# A minibinder against a Trk potassium transport component, mutation by mutation

The starting design is a 68-residue minibinder that lays two helices across its target, the NAD-binding component of a bacterial Trk potassium transport system (possibly just one domain of it).

Target sequence: MFEKAKDVLVIGLGIFGYELAVKLAKEGLNVLAVDKNTKIINQIKDEVTDALVADAANEDALKELSVDKFDKIILGLSSNFESLILCITYLRKLGAKNIIAKASTNIQKEILLKIGADEVILPEKEIATKLAEKIARPNILDFFELGDETAVATIKVPEKFYNKSLAEIDLRRKHNITAIILIRDGRAKLIKDASLKLEKGDELVVAGEEDSIKKVFSK

Starting binder sequence: PSEEEIDLMEDLAWFRNLLRLLQERLDYLENSPYPEADAPFMRFIRVMIAASKEIISDLEAALARVRQ

Every structure and binding effect here is a computed estimate that only experiments could confirm.

On binder helix 1, Trp14, Phe15 and Leu18 cover a patch formed by target Thr178, Ile180, Ala207 and Gly208, while Leu21 and Leu22 meet target Leu146. On helix 2, Phe41, Phe44 and Met48 spread over target Phe144, Val152, Ile180 and Val205. Salt bridges link binder Asp11 to target Arg172, binder Arg20 to target Asp148, and binder Glu54 and Asp58 to target Lys192.

Each variant is made from, and compared with, the incumbent, meaning the best design so far.

## Y34D

Binder Tyr34, in a loop, only grazes target Leu24. I'd call Y34D a predicted loser for binding, so the starting design stays. The variant cannot be placed on the target with confidence, which the loss of so light a contact does not readily explain.

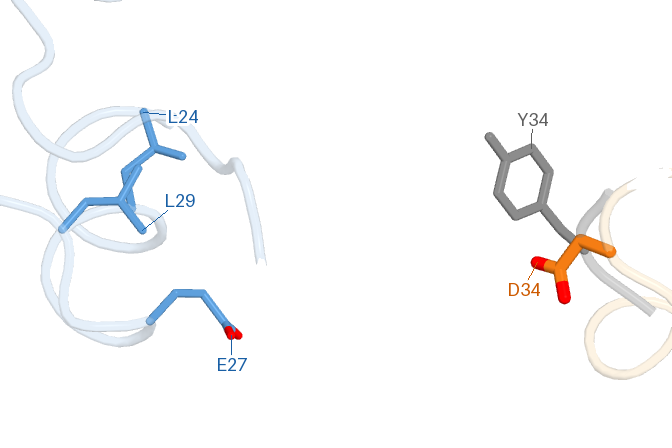
Y34D beside target Leu24, Glu27 and Leu29, with the old side chain gray, the new one orange and target residues blue. Only one of the repeated predictions is pictured each time, with dashes for its possible hydrogen bonds; the description keeps to bonds found in a majority of the models.

## E24R

Binder Glu24, on helix 1, has no consistent partner on the target. In the presence of E24R, modelled binding appears enhanced, and this variant becomes the incumbent. Arg24 hydrogen-bonds to the backbone of target Leu146 and forms a salt bridge with Asp148; elsewhere, binder Glu36 pairs with target Lys4. The gain could come from these contacts or from removing a negative charge near Asp148.

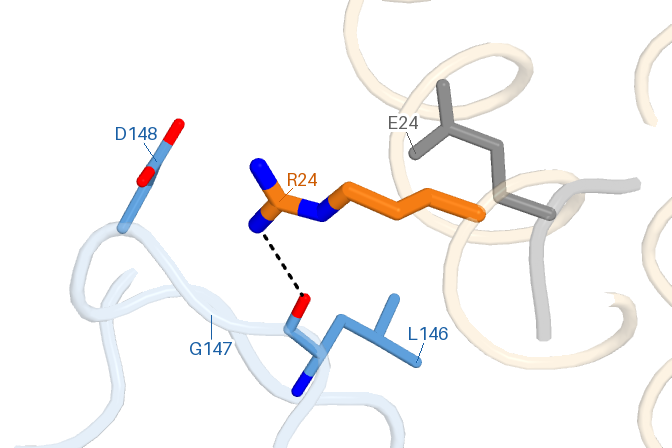
E24R beside target Leu146, Gly147 and Asp148.

## A51G

Binder Ala51, on helix 2, brushes target Ile180 and Leu190. Think of A51G as a predicted downgrade to binding; alanine stays. Gly51 keeps only the faint touch on Leu190, and binder Glu36 loses its bridge to target Lys4. Glycine has no methyl group to offer, and its flexibility probably makes the helix less stable.

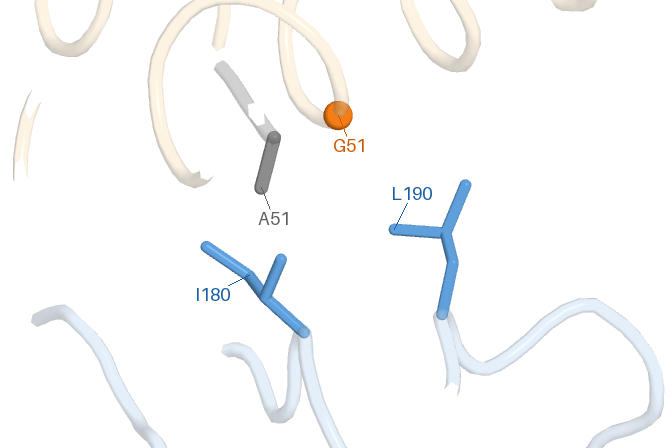
A51G with target Ile180 and Leu190.

## L21H

Binder Leu21, on helix 1, rests against target Leu146, Asp148 and Thr150. With L21H, the modelled complex seems far more loosely bound, and the incumbent holds. No reliable binding arrangement emerges. Histidine's flat, polar ring is probably a poor substitute for a branched hydrocarbon against Leu146.

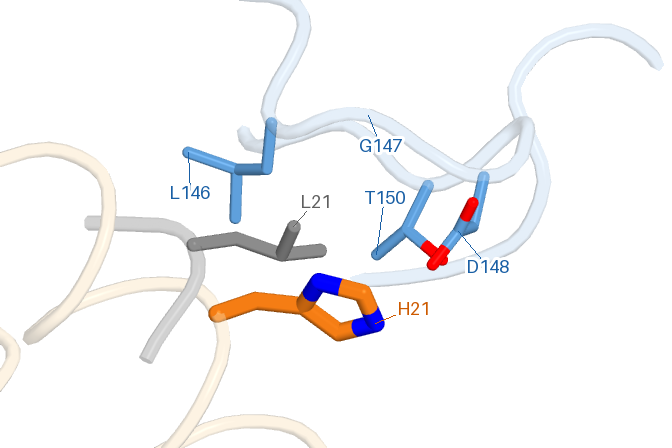
L21H among target Leu146, Gly147, Asp148 and Thr150.

## L22M

Binder Leu22, next along helix 1, also leans on target Leu146. Bottom line on L22M: predicted binding is essentially unaffected, so leucine stays. Met22 keeps the same contact, although the bridge from binder Glu36 to target Lys4 disappears. A hydrophobic side chain of similar size seems sufficient here.

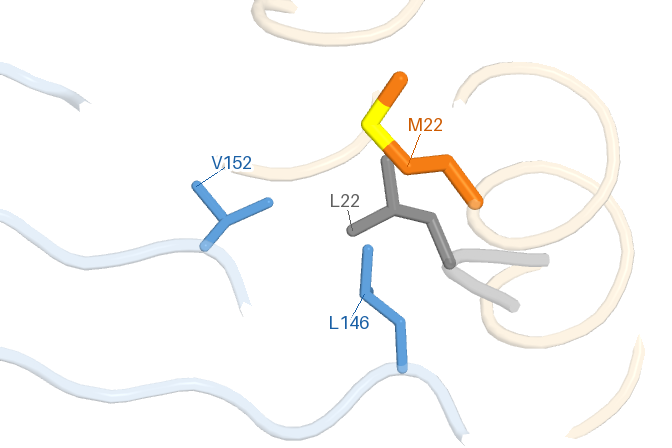
L22M near target Leu146 and Val152.

## M48S

Binder Met48 reaches from helix 2 to target Val152, Ile180 and Val205. I'd call M48S a heavy loser for predicted binding, and it is dropped. The variant has no trustworthy placement on the target. Serine is short and polar, so it presumably leaves this hydrophobic patch uncovered.

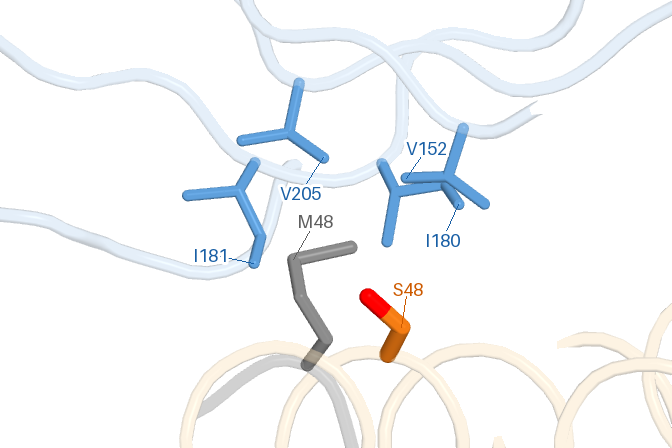
M48S facing target Val152, Ile180, Ile181 and Val205.

## W14L

In the incumbent, Trp14 on helix 1 lies against target Arg172, Thr178 and Ala207. In the presence of W14L, computed binding appears diminished, so tryptophan stays. Leu14 still meets Arg172 and Thr178 but misses Ala207, and binder Glu36 parts from target Lys4. Leucine apparently cannot span as much surface as the broad indole ring.

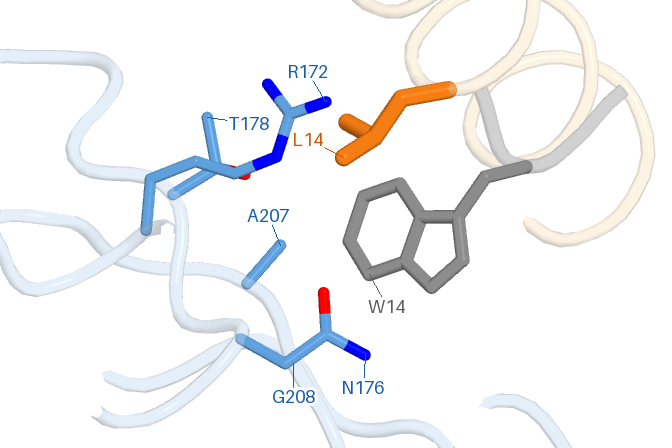
W14L with target Arg172, Asn176, Thr178, Ala207 and Gly208.

## E36R

Binder Glu36, on helix 2, forms a salt bridge with target Lys4. Think of E36R as a neutral mutation for predicted binding; the incumbent is unchanged. Arg36 pairs with target Glu27 instead. The target offers both charges nearby, which may be why either sign serves about equally well.

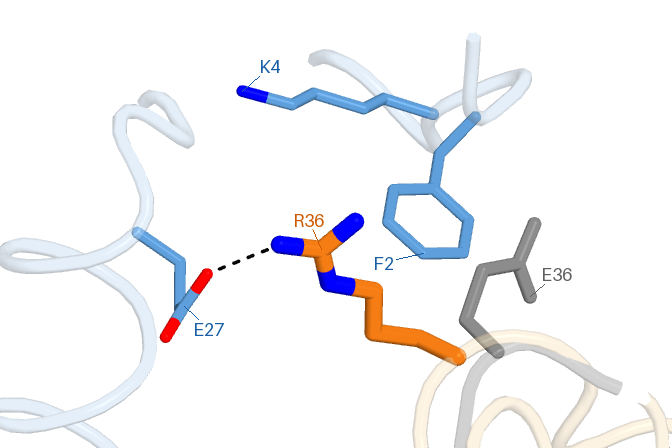
E36R near target Phe2, Lys4 and Glu27, with the old binder superimposed on the new pose.

## F15Q

Binder Phe15, on helix 1, covers target Thr178 and Ile180. With F15Q, the predicted complex seems more loosely bound, so phenylalanine stays. Gln15 hydrogen-bonds to Thr178, and binder Asp7 and Glu10 gain salt bridges to target Arg173, but binder Ile55 leaves target Leu190. The new polar contacts apparently do not repay the lost hydrophobic packing, perhaps because polar groups must give up water to form them.

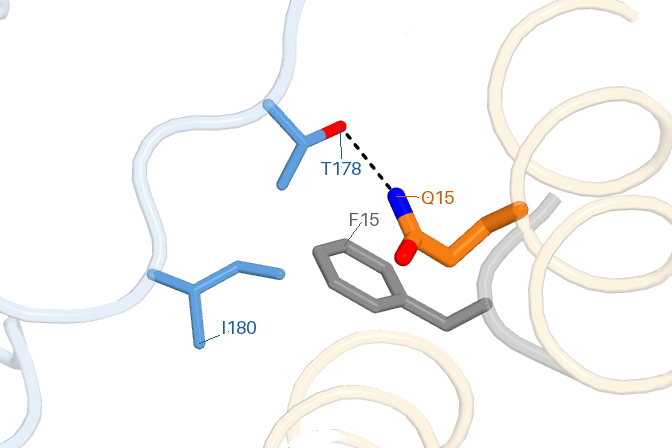
F15Q beside target Thr178 and Ile180.

## L18Q

Binder Leu18, on helix 1, sits against target Ala207. Bottom line on L18Q: much poorer predicted binding, and the incumbent stands. The model finds no dependable fit for this variant. Alanine's small side chain lets a helix approach closely, and a glutamine amide there would probably be buried without hydrogen-bond partners.

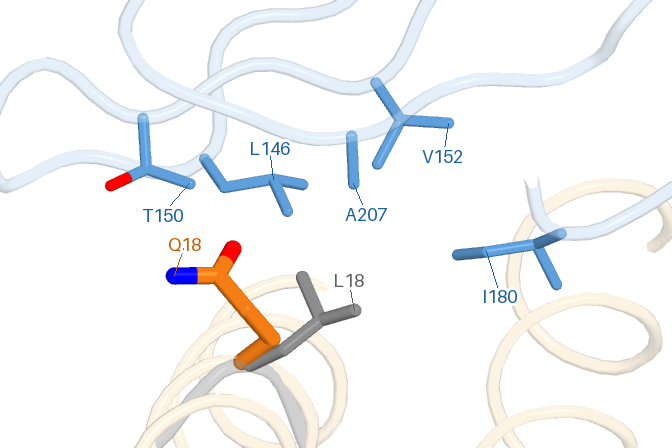
L18Q superimposed on the earlier design's pose, near target Leu146, Thr150, Val152, Ile180 and Ala207.

## R24N

Binder Arg24, on helix 1, engages target Asp148 and the backbone of Leu146. I'd call R24N neutral for predicted binding, so arginine is retained. Asn24 makes no lasting target contact, and the bridge from binder Glu36 to target Lys4 goes too. This changes how to read E24R: if asparagine does about as well without those contacts, the benefit probably came mostly from removing glutamate's negative charge.

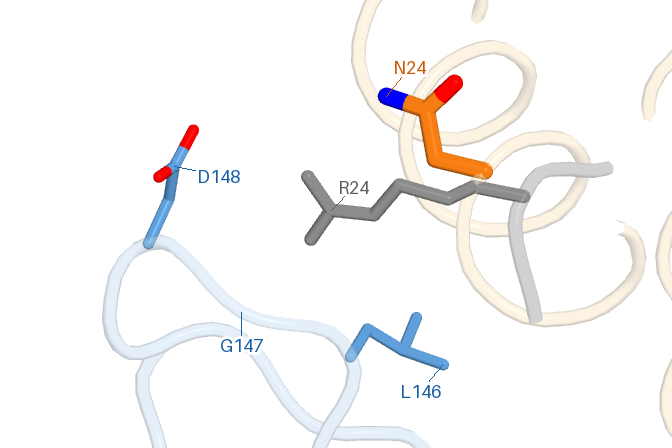
R24N beside target Leu146, Gly147 and Asp148.

## F41E

Binder Phe41, on helix 2, contacts target Phe144. In the presence of F41E, modelled binding appears greatly enhanced, and the new incumbent carries both E24R and F41E. Glu41 still lies against Phe144, while binder Glu36 loses target Lys4 and binder Met48 loses target Val152. These contacts do not explain the gain. One possibility is that the position is exposed enough to suit a charged side chain better than an aromatic ring.

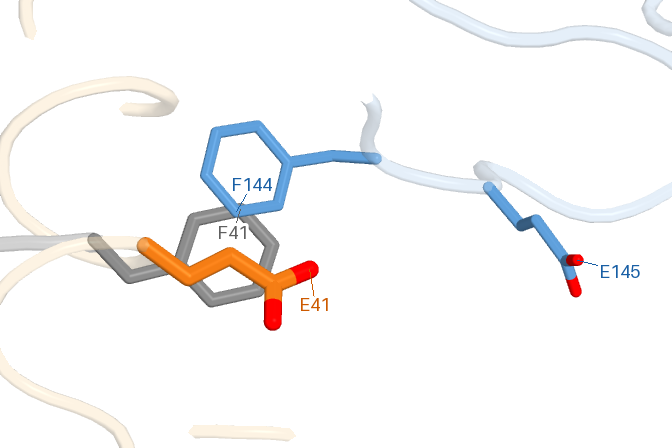
F41E with target Phe144 and Glu145.

## F44W

The incumbent's Phe44, on helix 2, nestles among target Asp142, Phe144, Val152 and Val205. Think of F44W as a major downgrade to predicted binding; it is not kept. Trp44 retains Phe144 and Val205 but loses Asp142 and Val152, although binder Met48 regains the latter. The larger ring probably cannot settle into a space that fits phenylalanine.

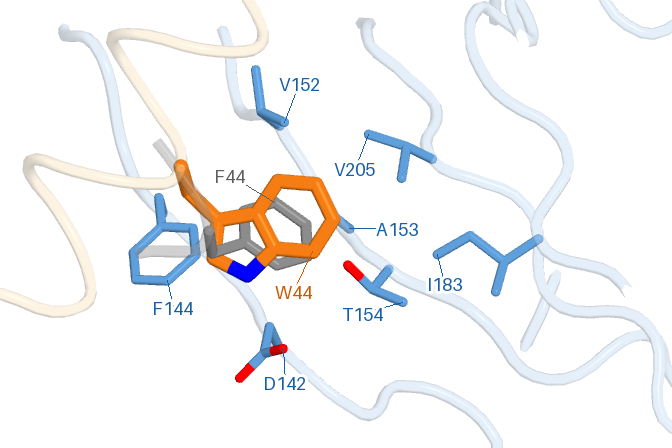
F44W among target residues including Asp142, Phe144, Val152 and Val205.

## L18E

This mutation returns to binder Leu18, the helix 1 residue lying on target Ala207. With L18E, the computed complex seems far more loosely bound, and leucine stays. As with glutamine, no convincing bound arrangement appears. Both results suggest that the site needs a nonpolar side chain, and glutamate would add the cost of burying a charge.

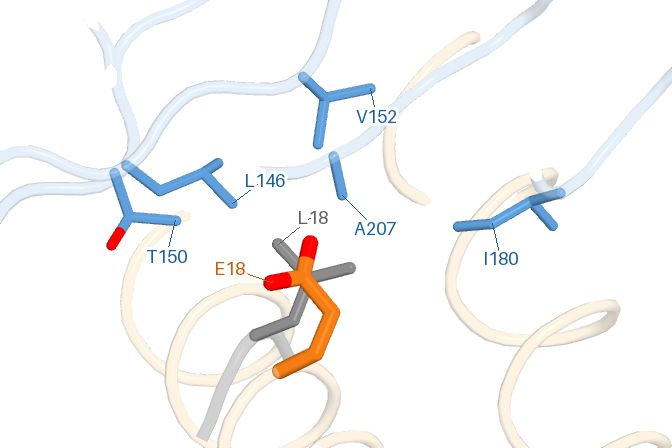
L18E near target Leu146, Thr150, Val152, Ile180 and Ala207.

## F15E

Binder Phe15 still presses its ring against target Thr178 and Ile180 from helix 1. Bottom line on F15E: far poorer predicted binding, leaving the incumbent in place. Glu15 only skims Thr178. Binder Trp14 trades target Thr178 and Ala207 for Asn176, binder Ile55 loses target Leu190, and binder Asp7 and Asp11 pick up target Arg173. As with glutamine, losing the hydrophobic ring is the likely problem, and here the disturbance seems to spread to the neighboring tryptophan.

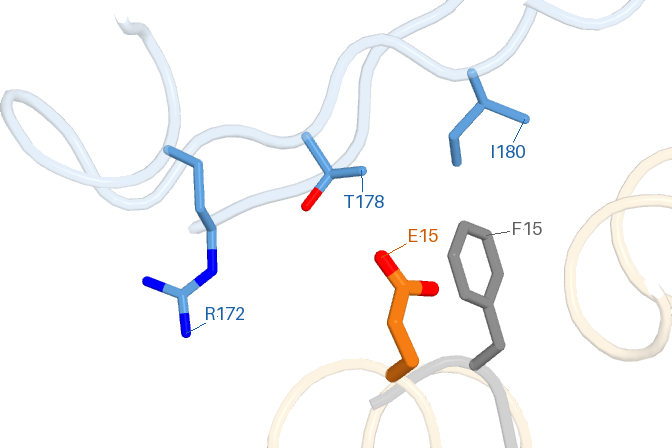
F15E with target Arg172, Thr178 and Ile180.

## P40Y

Binder Pro40, on helix 2, makes no sustained contact with the target. I'd call P40Y a predicted winner for binding, and it joins E24R and F41E in the incumbent. Tyr40 lies against target Asp142 and Phe144 and hydrogen-bonds to Asp142. Its ring and hydroxyl plausibly extend the interface. Replacing proline, which cannot donate a backbone hydrogen bond, may also help the helix.

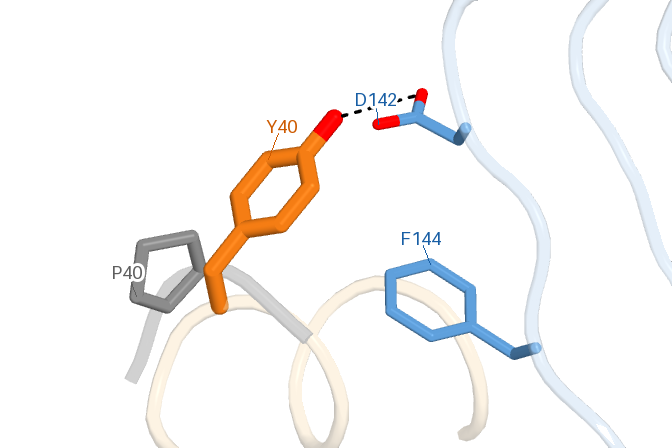
P40Y beside target Asp142 and Phe144.

## R20Y

Binder Arg20, on helix 1, forms a salt bridge with target Asp148. In the presence of R20Y, predicted binding appears unaffected, so arginine stays. Tyr20 finds no regular target partner. The bridge seems dispensable, perhaps because binder Arg24 also pairs with Asp148.

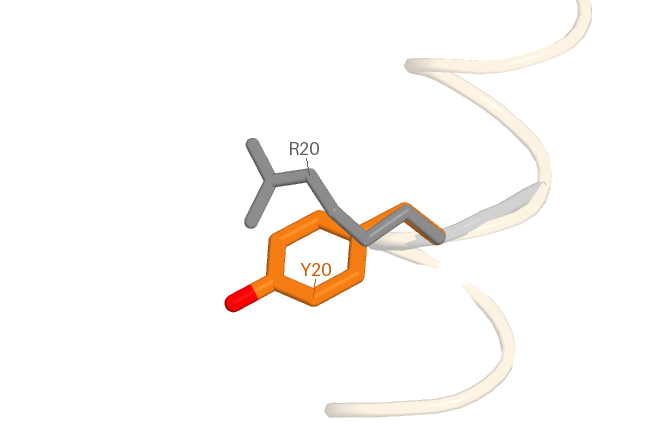
R20Y with the old binder superimposed on the new pose and no target residue near enough to draw.

## The final design: E24R, P40Y and F41E

The best design overall carries E24R, P40Y and F41E. Its predicted binding is far better than that of the starting design, and its interface is modelled with confidence.

Final binder sequence: PSEEEIDLMEDLAWFRNLLRLLQRRLDYLENSPYPEADAYEMRFIRVMIAASKEIISDLEAALARVRQ

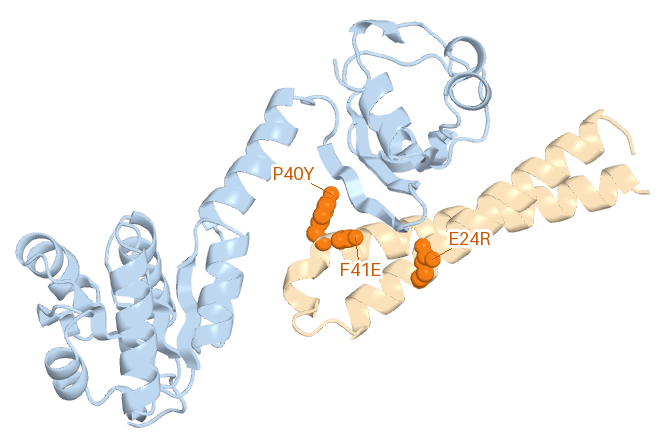
The whole final complex, with the target pale blue, the binder pale orange and the side chains changed by E24R, P40Y and F41E as orange spheres.

## What this target wants from a binder

The predictions favor a well-fitted hydrophobic face against the target's strands. On binder helix 1, that means a broad aromatic ring at 14, phenylalanine at 15 over target Thr178 and Ile180, and leucines at 18 and 21 against target Ala207 and Leu146, respectively. Position 22 accepts leucine or methionine. On helix 2, it means phenylalanine at 44 and a long nonpolar side chain at 48, both reaching target Val205, with alanine preferred to glycine at 51.

Around that core, the predictions favor binder Tyr40 against target Asp142 and Phe144, glutamate over phenylalanine at binder position 41, and a positive or neutral polar residue at binder position 24. The individual salt bridges from binder positions 20, 24 and 36 appear to matter much less than the packing.

The changes the predictions disfavor are polar side chains at binder positions 15, 18, 21 and 48, a smaller side chain at 14, a bulkier ring at 44, aspartate in the loop at 34, and a negative charge at 24 near target Asp148.